Researcher: The target is an ArsR family transcriptional regulator from Limisphaerales, possibly just one domain of it.

Target sequence: MHLEPHLLSCLDRLHPHLAREEVLTLEVNAWLSRPVTLTEVRRLLHRFEQQGWVVGVRAQAGHTLWKITSAGRAVLAEWELGL

Starting nanobody, numbered sequentially along the chain: QVQLQESGGGLVQAGGSLRLSCAASGRTDSILTMGWYRQAPGKERELVATISFLGRTRYADSVRGRFTIARDNAKNTVYLQMNSLNPEDTAVYYCNAGVLNEDTFKPDKYWGQGTQVTVSS

Here is the predicted structure of the unmutated complex.
């Protein structure tokens, strides 16, 4: 199974809550036959942010919290239909 | 690129059952959704059932309650269990897959060659 749909789906399930990168990595690895690293998840989150599908919010402790946008939720729905 | 191979079609009497299989090969880790369409002679191809990467299923109204779609991720195979068949189910059944293009984030559609299902009265 593909990292891209599972990462975006994880954020959708957590909506409206923000999530830490470490939590997202743990959550997606439950779906994948080959685990991914924090670095791989972080890289994909930034690609999704460039598309406007997720937004990162900097916490005062210096880490980034992530949430899905309405555009990201629409894209996930399209992927699920296989358009 | 993904290749799809259907199997399990054949001739069956009304009221009978068949199970179709569709095995995917190639870049199967990019598959978002798999499903079945059918086309009877002189008719348009119509949706029968789909199953998403999350396991969510969809069915045409004409088959709801009689057909069940399932996916075996370990084998990259989707199955269609068809029960209580009637002559109106006679058609060529096509496997379909939506595959995520990693560069565009858009799904590309792939089709199998089809398998004939014939239901006699």
């Amino acid at each position: 199974m593909h990292l891209e749909p599972h990462l975006l789906s994880c954020l959708d399930r957590l909506h409206p809550h923000l999530a830490r990168e470490e939590v997202l990595t743990l959550e997606v690895n439950a779906w994948l036959s080959r685990p991914v690293t924090l670095t791989e998840v972080r890289r994909l989150l930034h690609r999704f942010e460039q598309q406007g599908w997720v937004v990162g919010v900097r916490a005062q402790a210096g880490h980034t919290l992530w949430k899905i946008t309405s555009a990201g939720r629409a894209v996930l729905a399209e992927w699920e239909l296989g358009l | 690129q993904v290749q799809l191979q259907e199997s399990g079609g054949g001739l069956v009497q009304a009221g009978g059952s068949l199970r179709l299989s569709c095995a995917a090969s190639g870049r199967t880790d990019s598959i978002l959704t798999m499903g079945w369409y059918r086309q009877a002679p002189g008719k348009e191809r119509e949706l029968v059932a789909t199953i998403s990467f999350l396991g969510r299923t969809r069915y045409a109204d004409s088959v709801r309650g009689r057909f069940t779609i399932a996916r075996d991720n370990a084998k990259n195979t989707v199955y269609l269990q068809m029960n209580s068949l009637n002559p109106e189910d006679t058609a060529v059944y096509y496997c379909n897959a939506g595959v995520l293009n990693e560069d565009t984030f858009k799904p590309d559609k792939y089709w199998g060659q089809g398998t004939q299902v014939t239901v006699s009265s």

Modeller: All structures and binding effects here are computed predictions, not measurements.

Researcher: Would you expect Phe105Gly, in CDR3, to loosen the binder's hold on the target?

Modeller: Yes, the predicted hold loosens greatly. Phe105 lies against the target's Arg47, Phe48, Gln51, Trp53 and Trp79, and its backbone hydrogen-bonds to Trp79. With glycine, no reliable pose emerges, probably because this largely aromatic patch needs a side chain to cover it.

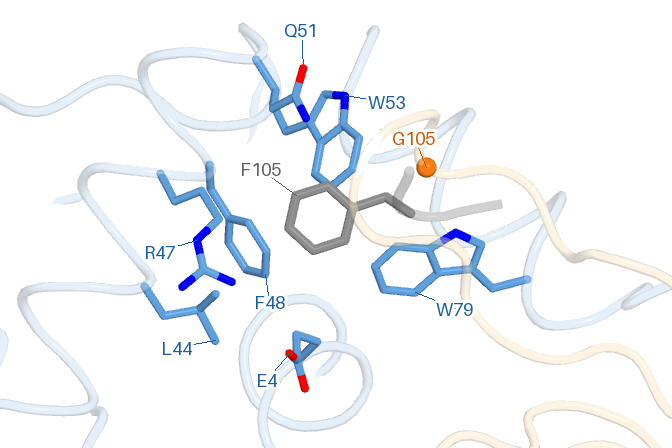
Phe105Gly beside target Arg47, Phe48, Trp53 and Trp79, with the old side chain gray, the new orange and target residues blue. These views use one predicted model apiece and draw its polar contacts as dashes; the text follows the consensus of the predictions, so the two can differ.

Researcher: Imagine changing only Met34Leu, in CDR1. How would affinity compare with the reference, our best design so far?

Modeller: Predicted affinity is higher, and this variant becomes the reference. Neither residue touches the target consistently, and the binder's Thr33 loses its hydrogen bond to target Glu80's backbone, so the contacts don't explain the gain.

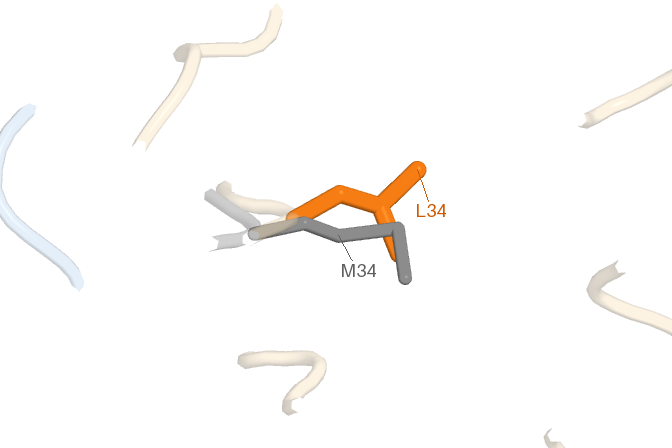
Met34Leu, with no target residue near enough to draw.

Researcher: Can Ser30Gly, Asp103Glu and Phe105Leu together be regarded as beneficial?

Modeller: No, they are predicted to be inconsequential, so the reference stays. Gly30 retains little of serine's contact with target His2, and residue 103 only grazes target Arg47 either way. Leu105 covers less than phenylalanine but keeps target Arg47, Trp53 and the backbone bond to Trp79, which may be enough.

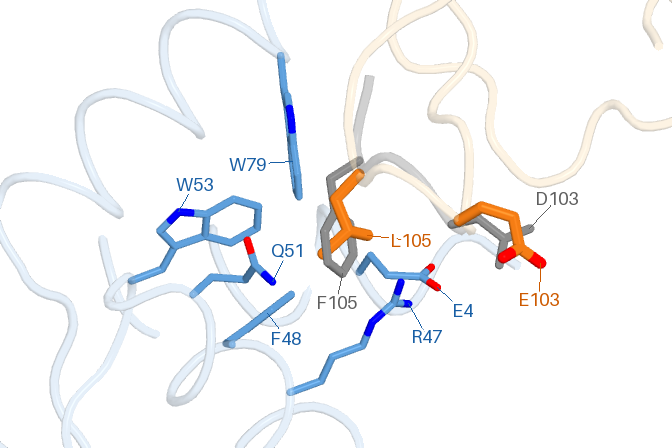
Phe105Leu and Asp103Glu near target Arg47, Phe48, Trp53 and Trp79.

Researcher: Do Leu100Trp and Lys109Thr, both in CDR3, make this a weaker binder?

Modeller: Yes, much weaker in the prediction. Leu100 rests on the target's Glu4 and Trp79. Tryptophan also reaches His2 and Pro5, but the pose shifts, and binder Asp29 and Ser52 lose their hydrogen bonds to target His2 and Glu80. Residue 109 stays peripheral, so I suspect the bulky indole, though it isn't isolated.

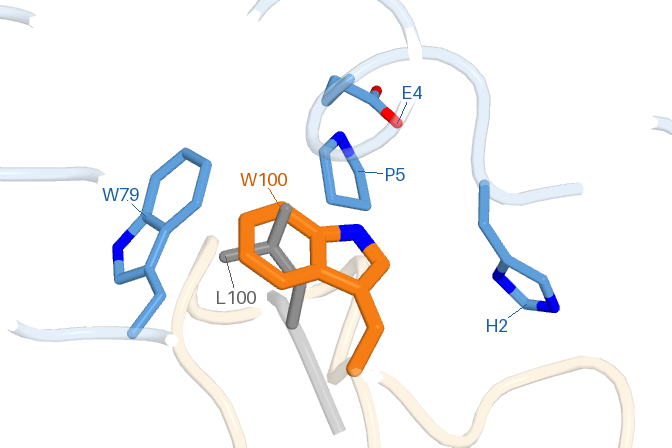
Leu100Trp beside target His2, Glu4, Pro5 and Trp79.

Researcher: Would you expect Ser52Asn, in CDR2, with Asp103Glu to loosen the hold?

Modeller: No, the modelled hold tightens, giving a new reference. Ser52 touches and hydrogen-bonds to target Glu80; Asn52 bonds to that residue's backbone, and binder Leu54 gains contact with target Trp31. Glu103 still only brushes Arg47. The amide may suit this spot better, but neither substitution can take sole credit.

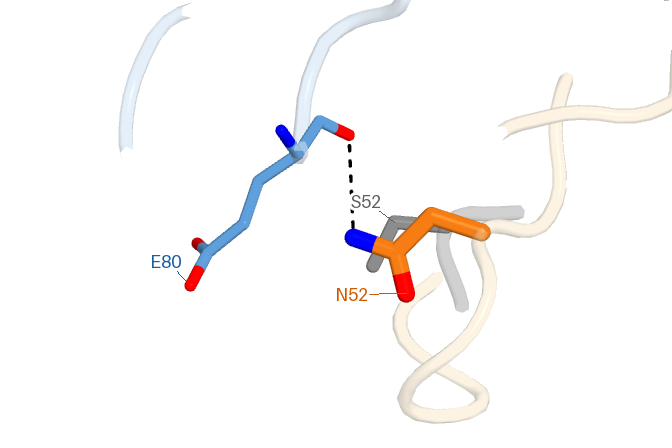
Ser52Asn beside target Glu80.

Researcher: Imagine the reference with Phe53Arg and Leu54Arg in CDR2. How would affinity compare?

Modeller: Predicted affinity is far lower, with no dependable pose. The binder's Phe53 sits against target Pro5, His6, Trp79 and Glu80, and Leu54 against Trp31 and Glu80. Although Glu80 is acidic, arginines probably replace this nonpolar packing poorly, since partly burying a charge is costly.

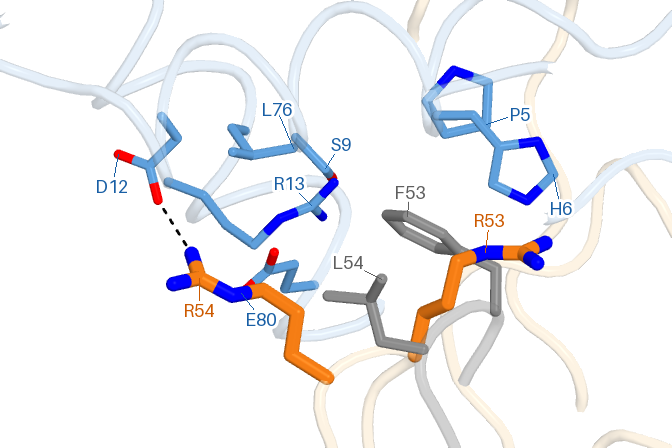
Phe53Arg and Leu54Arg near target Pro5, His6, Arg13 and Glu80.

Researcher: Can Thr33Ile, Arg58Pro and Pro107Leu be regarded as beneficial?

Modeller: No, the set is predicted to be detrimental. Ile33 keeps threonine's contacts with target Leu81 and Gly82. Pro58 loses arginine's contact with Leu81, while Leu107 keeps Gly82 and trades Leu83 for Trp79. The lost packing, or proline's constraint on the backbone, could be responsible.

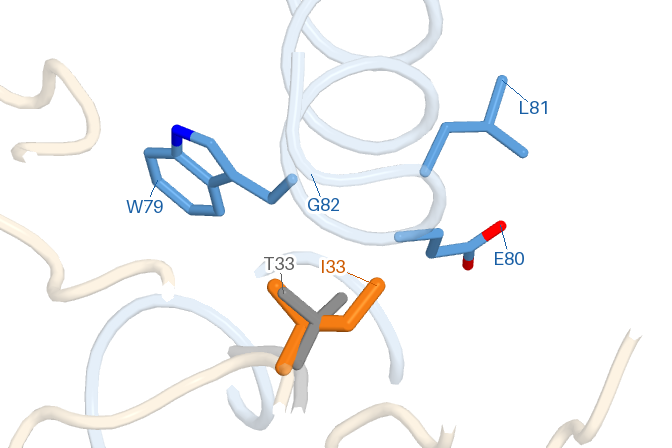
Thr33Ile near target Trp79, Glu80, Leu81 and Gly82.

Researcher: Do Asn52Ser, Phe53Gly and Leu100Phe make this a weaker binder?

Modeller: Yes, the prediction is far weaker, and no convincing pose remains. These positions supply the bond to target Glu80's backbone and packing around Glu4, Pro5, His6 and Trp79. Earlier references tolerate Ser52, so losing the ring at 53 or crowding position 100 seems likelier to blame.

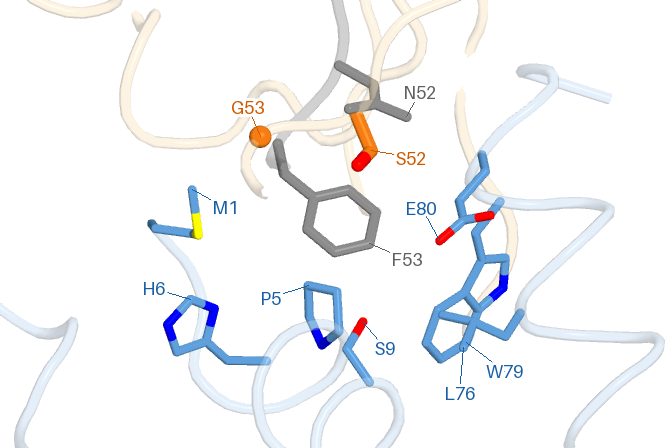
Phe53Gly and Asn52Ser near target Pro5, His6, Trp79 and Glu80.

Researcher: Would you expect Ser30Gly, Glu102Gly and Lys109Asn to loosen the hold?

Modeller: No, they are predicted to tighten it, and all three enter the reference. Glu102 puts a negative charge beside target Glu4. Glycine removes it while keeping the backbone hydrogen bond to target Arg47, and binder Glu103 gains one too. Binder Phe105 adds target Leu44 but loses its bond to Trp79. Residues 30 and 109 stay marginal, so relieved repulsion is a plausible, unisolated cause.

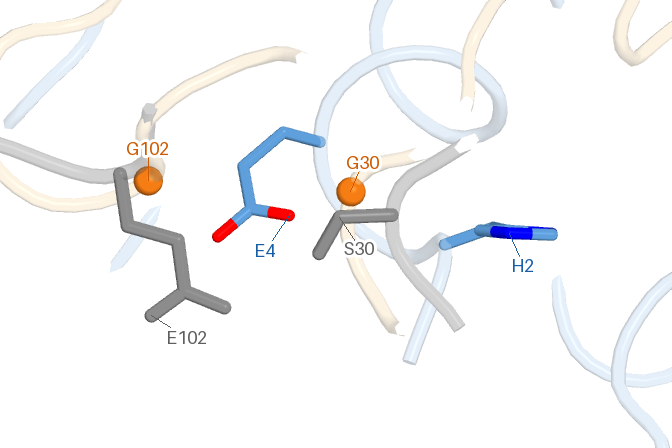
Glu102Gly and Ser30Gly near target His2 and Glu4.

Researcher: Imagine this reference with Phe105Leu and Asp108Glu. How would affinity compare?

Modeller: Predicted affinity is comparable, and the reference stands. Leu105 keeps target Arg47, Phe48 and Trp53 but gives up Leu44, Gln51 and Trp79. Binder Pro107 now meets Trp79, perhaps compensating. Neither acid at 108 makes lasting contact.

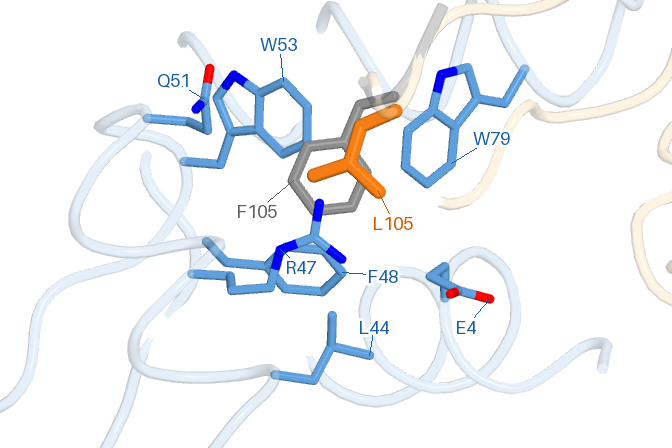
Phe105Leu among target Leu44, Arg47, Phe48, Trp53 and Trp79.

Researcher: Can Leu32Tyr, in CDR1, with Leu54Asn be regarded as beneficial?

Modeller: No, they are predicted to be severely detrimental, leaving no trustworthy pose. Leu32 nestles against the target's Pro5, Trp79 and Gly82, where tyrosine may be too large. Asparagine at 54 would offer target Trp31 less nonpolar surface. Either could be the problem.

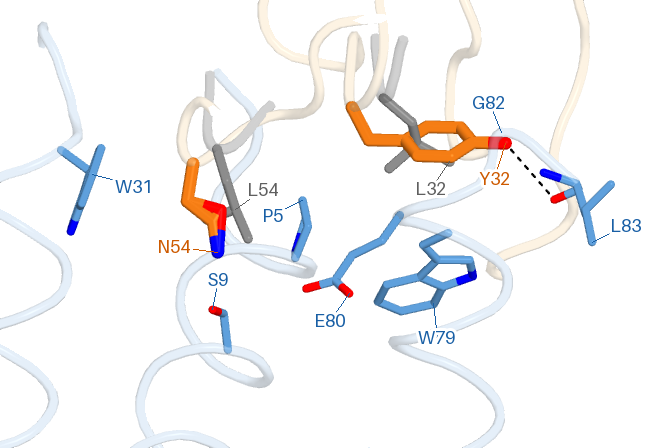
Leu32Tyr and Leu54Asn near target Pro5, Trp31, Trp79 and Gly82.

Researcher: Does Phe105Trp make this a weaker binder?

Modeller: Yes, it is computed to be much weaker. Tryptophan hydrogen-bonds to target Glu4 and keeps Trp53 and Trp79, but leaves Leu44, Arg47, Phe48 and Gln51. The pose moves, and binder Asp29, Leu32 and Thr33 each lose an old contact. The larger ring apparently doesn't fit where phenylalanine does.

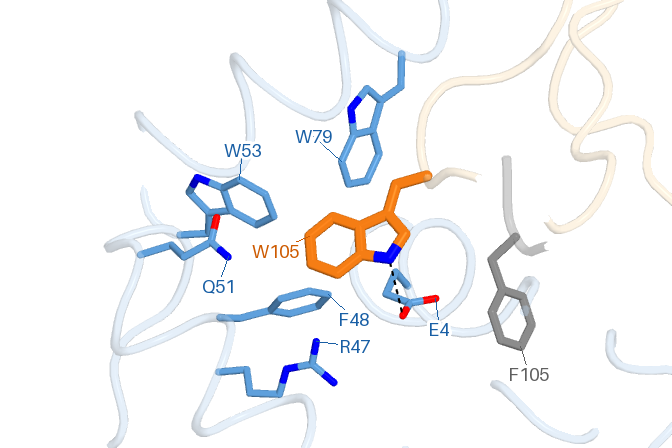
Phe105Trp near target Glu4, Arg47, Trp53 and Trp79, with the old binder laid onto the new pose.

Researcher: Would you expect Gly30Asn and Leu100Gln to loosen the hold?

Modeller: Yes, it loosens in the prediction. Gln100 hydrogen-bonds to target His2's backbone but abandons leucine's packing on Glu4 and Trp79. The binder shifts, and its Leu32 also leaves Trp79. Asn30 only skims target Met1. The new polar bond probably fails to repay the lost packing, though the substitutions aren't separated.

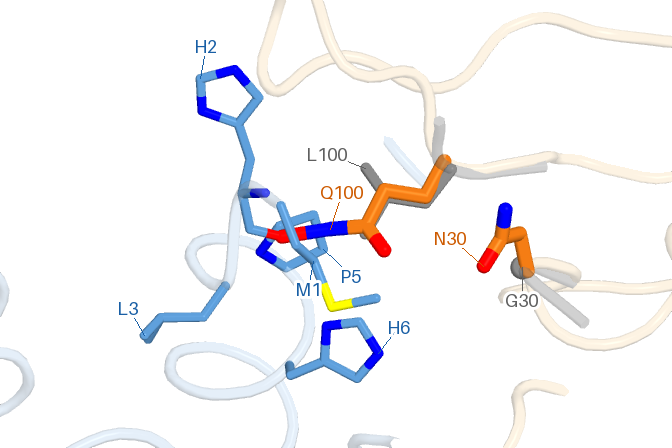
Leu100Gln and Gly30Asn near target Met1, His2 and Pro5, with the old binder laid onto the new pose.

Researcher: Imagine a variant differing only by Phe105Leu. How would affinity compare?

Modeller: Predicted affinity is roughly unchanged, so phenylalanine stays. Leucine retains target Arg47, Phe48 and Trp53 and adds Glu4, while losing Leu44, Gln51 and Trp79. Taken with glycine and tryptophan, this suggests the site needs a hydrophobic group of moderate size, aromatic or not.

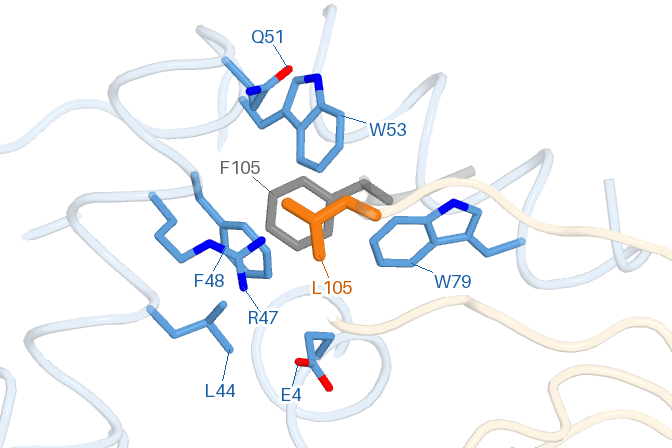
Phe105Leu near target Glu4, Arg47, Phe48 and Trp53.

Researcher: Can Phe53Leu with Pro107Met be regarded as beneficial?

Modeller: No, the pair is predicted to be strongly detrimental. Leu53 touches target His2 and His6, losing Pro5, Trp79 and Glu80. Met107 adds target Trp79 and Gly82 to proline's Leu83 contact, yet binder Asp29, Leu32 and Thr33 lose contacts. Leucine may be a poor stand-in for this ring, though methionine could contribute.

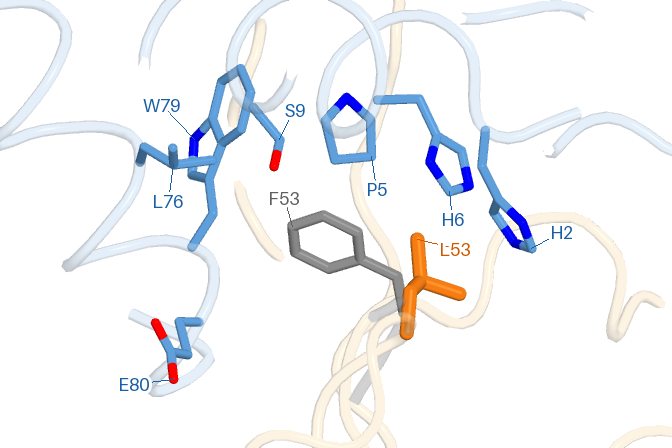
Phe53Leu near target His2, Pro5, His6, Trp79 and Glu80.

Researcher: Does Phe53Tyr make this a weaker binder?

Modeller: Yes, predicted binding is far weaker. Tyrosine keeps target Pro5, His6 and Glu80 and gains a hydrogen bond to Ser9, but loses Trp79. Accommodating the hydroxyl may draw the ring away from that tryptophan, at a cost the bond cannot offset.

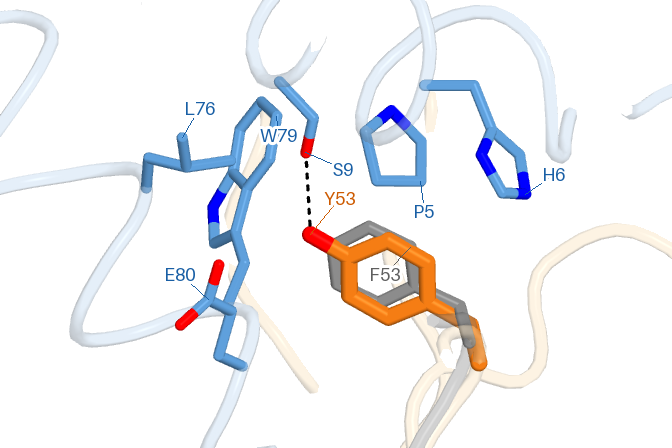
Phe53Tyr near target Pro5, His6, Ser9, Trp79 and Glu80.

Researcher: Which design is best overall?

Modeller: The reference carrying Ser30Gly, Met34Leu, Ser52Asn, Glu102Gly, Asp103Glu and Lys109Asn. It is predicted to bind far better than the starting nanobody, with a confidently modelled interface.

Its sequence: QVQLQESGGGLVQAGGSLRLSCAASGRTDGILTLGWYRQAPGKERELVATINFLGRTRYADSVRGRFTIARDNAKNTVYLQMNSLNPEDTAVYYCNAGVLNGETFKPDNYWGQGTQVTVSS

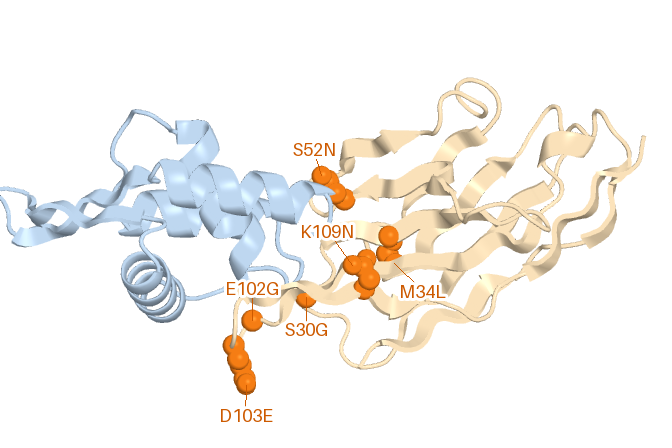
The whole final complex, with the target pale blue, the binder pale orange and side chains differing from the start as orange spheres.

Researcher: What does this target want from a binder?

Modeller: The predictions favor closely fitted hydrophobic side chains around target Trp79, supplied by binder Leu32, Phe53, Leu100 and Phe105. Position 53 appears to need phenylalanine, while 105 accepts phenylalanine or leucine against target Arg47, Phe48 and Trp53. Leucines at 32 and 100, and at 54 against target Trp31, look worth keeping, although their replacements always come with other changes.

Around that core, the favored design holds target Glu80 through Asn52's hydrogen bond and Arg56's salt bridge. Binder Thr33, Arg58 and Pro107 cover the target's Leu81 to Leu83, while the backbones of Asp29, Gly102 and Glu103 bond to target Met1 or Arg47. Leu34 is favored without steady contact.

The predictions argue against emptying or enlarging the core positions, trading their packing for a hydrogen bond and, more tentatively, placing arginines at 53 and 54 or an acid beside target Glu4.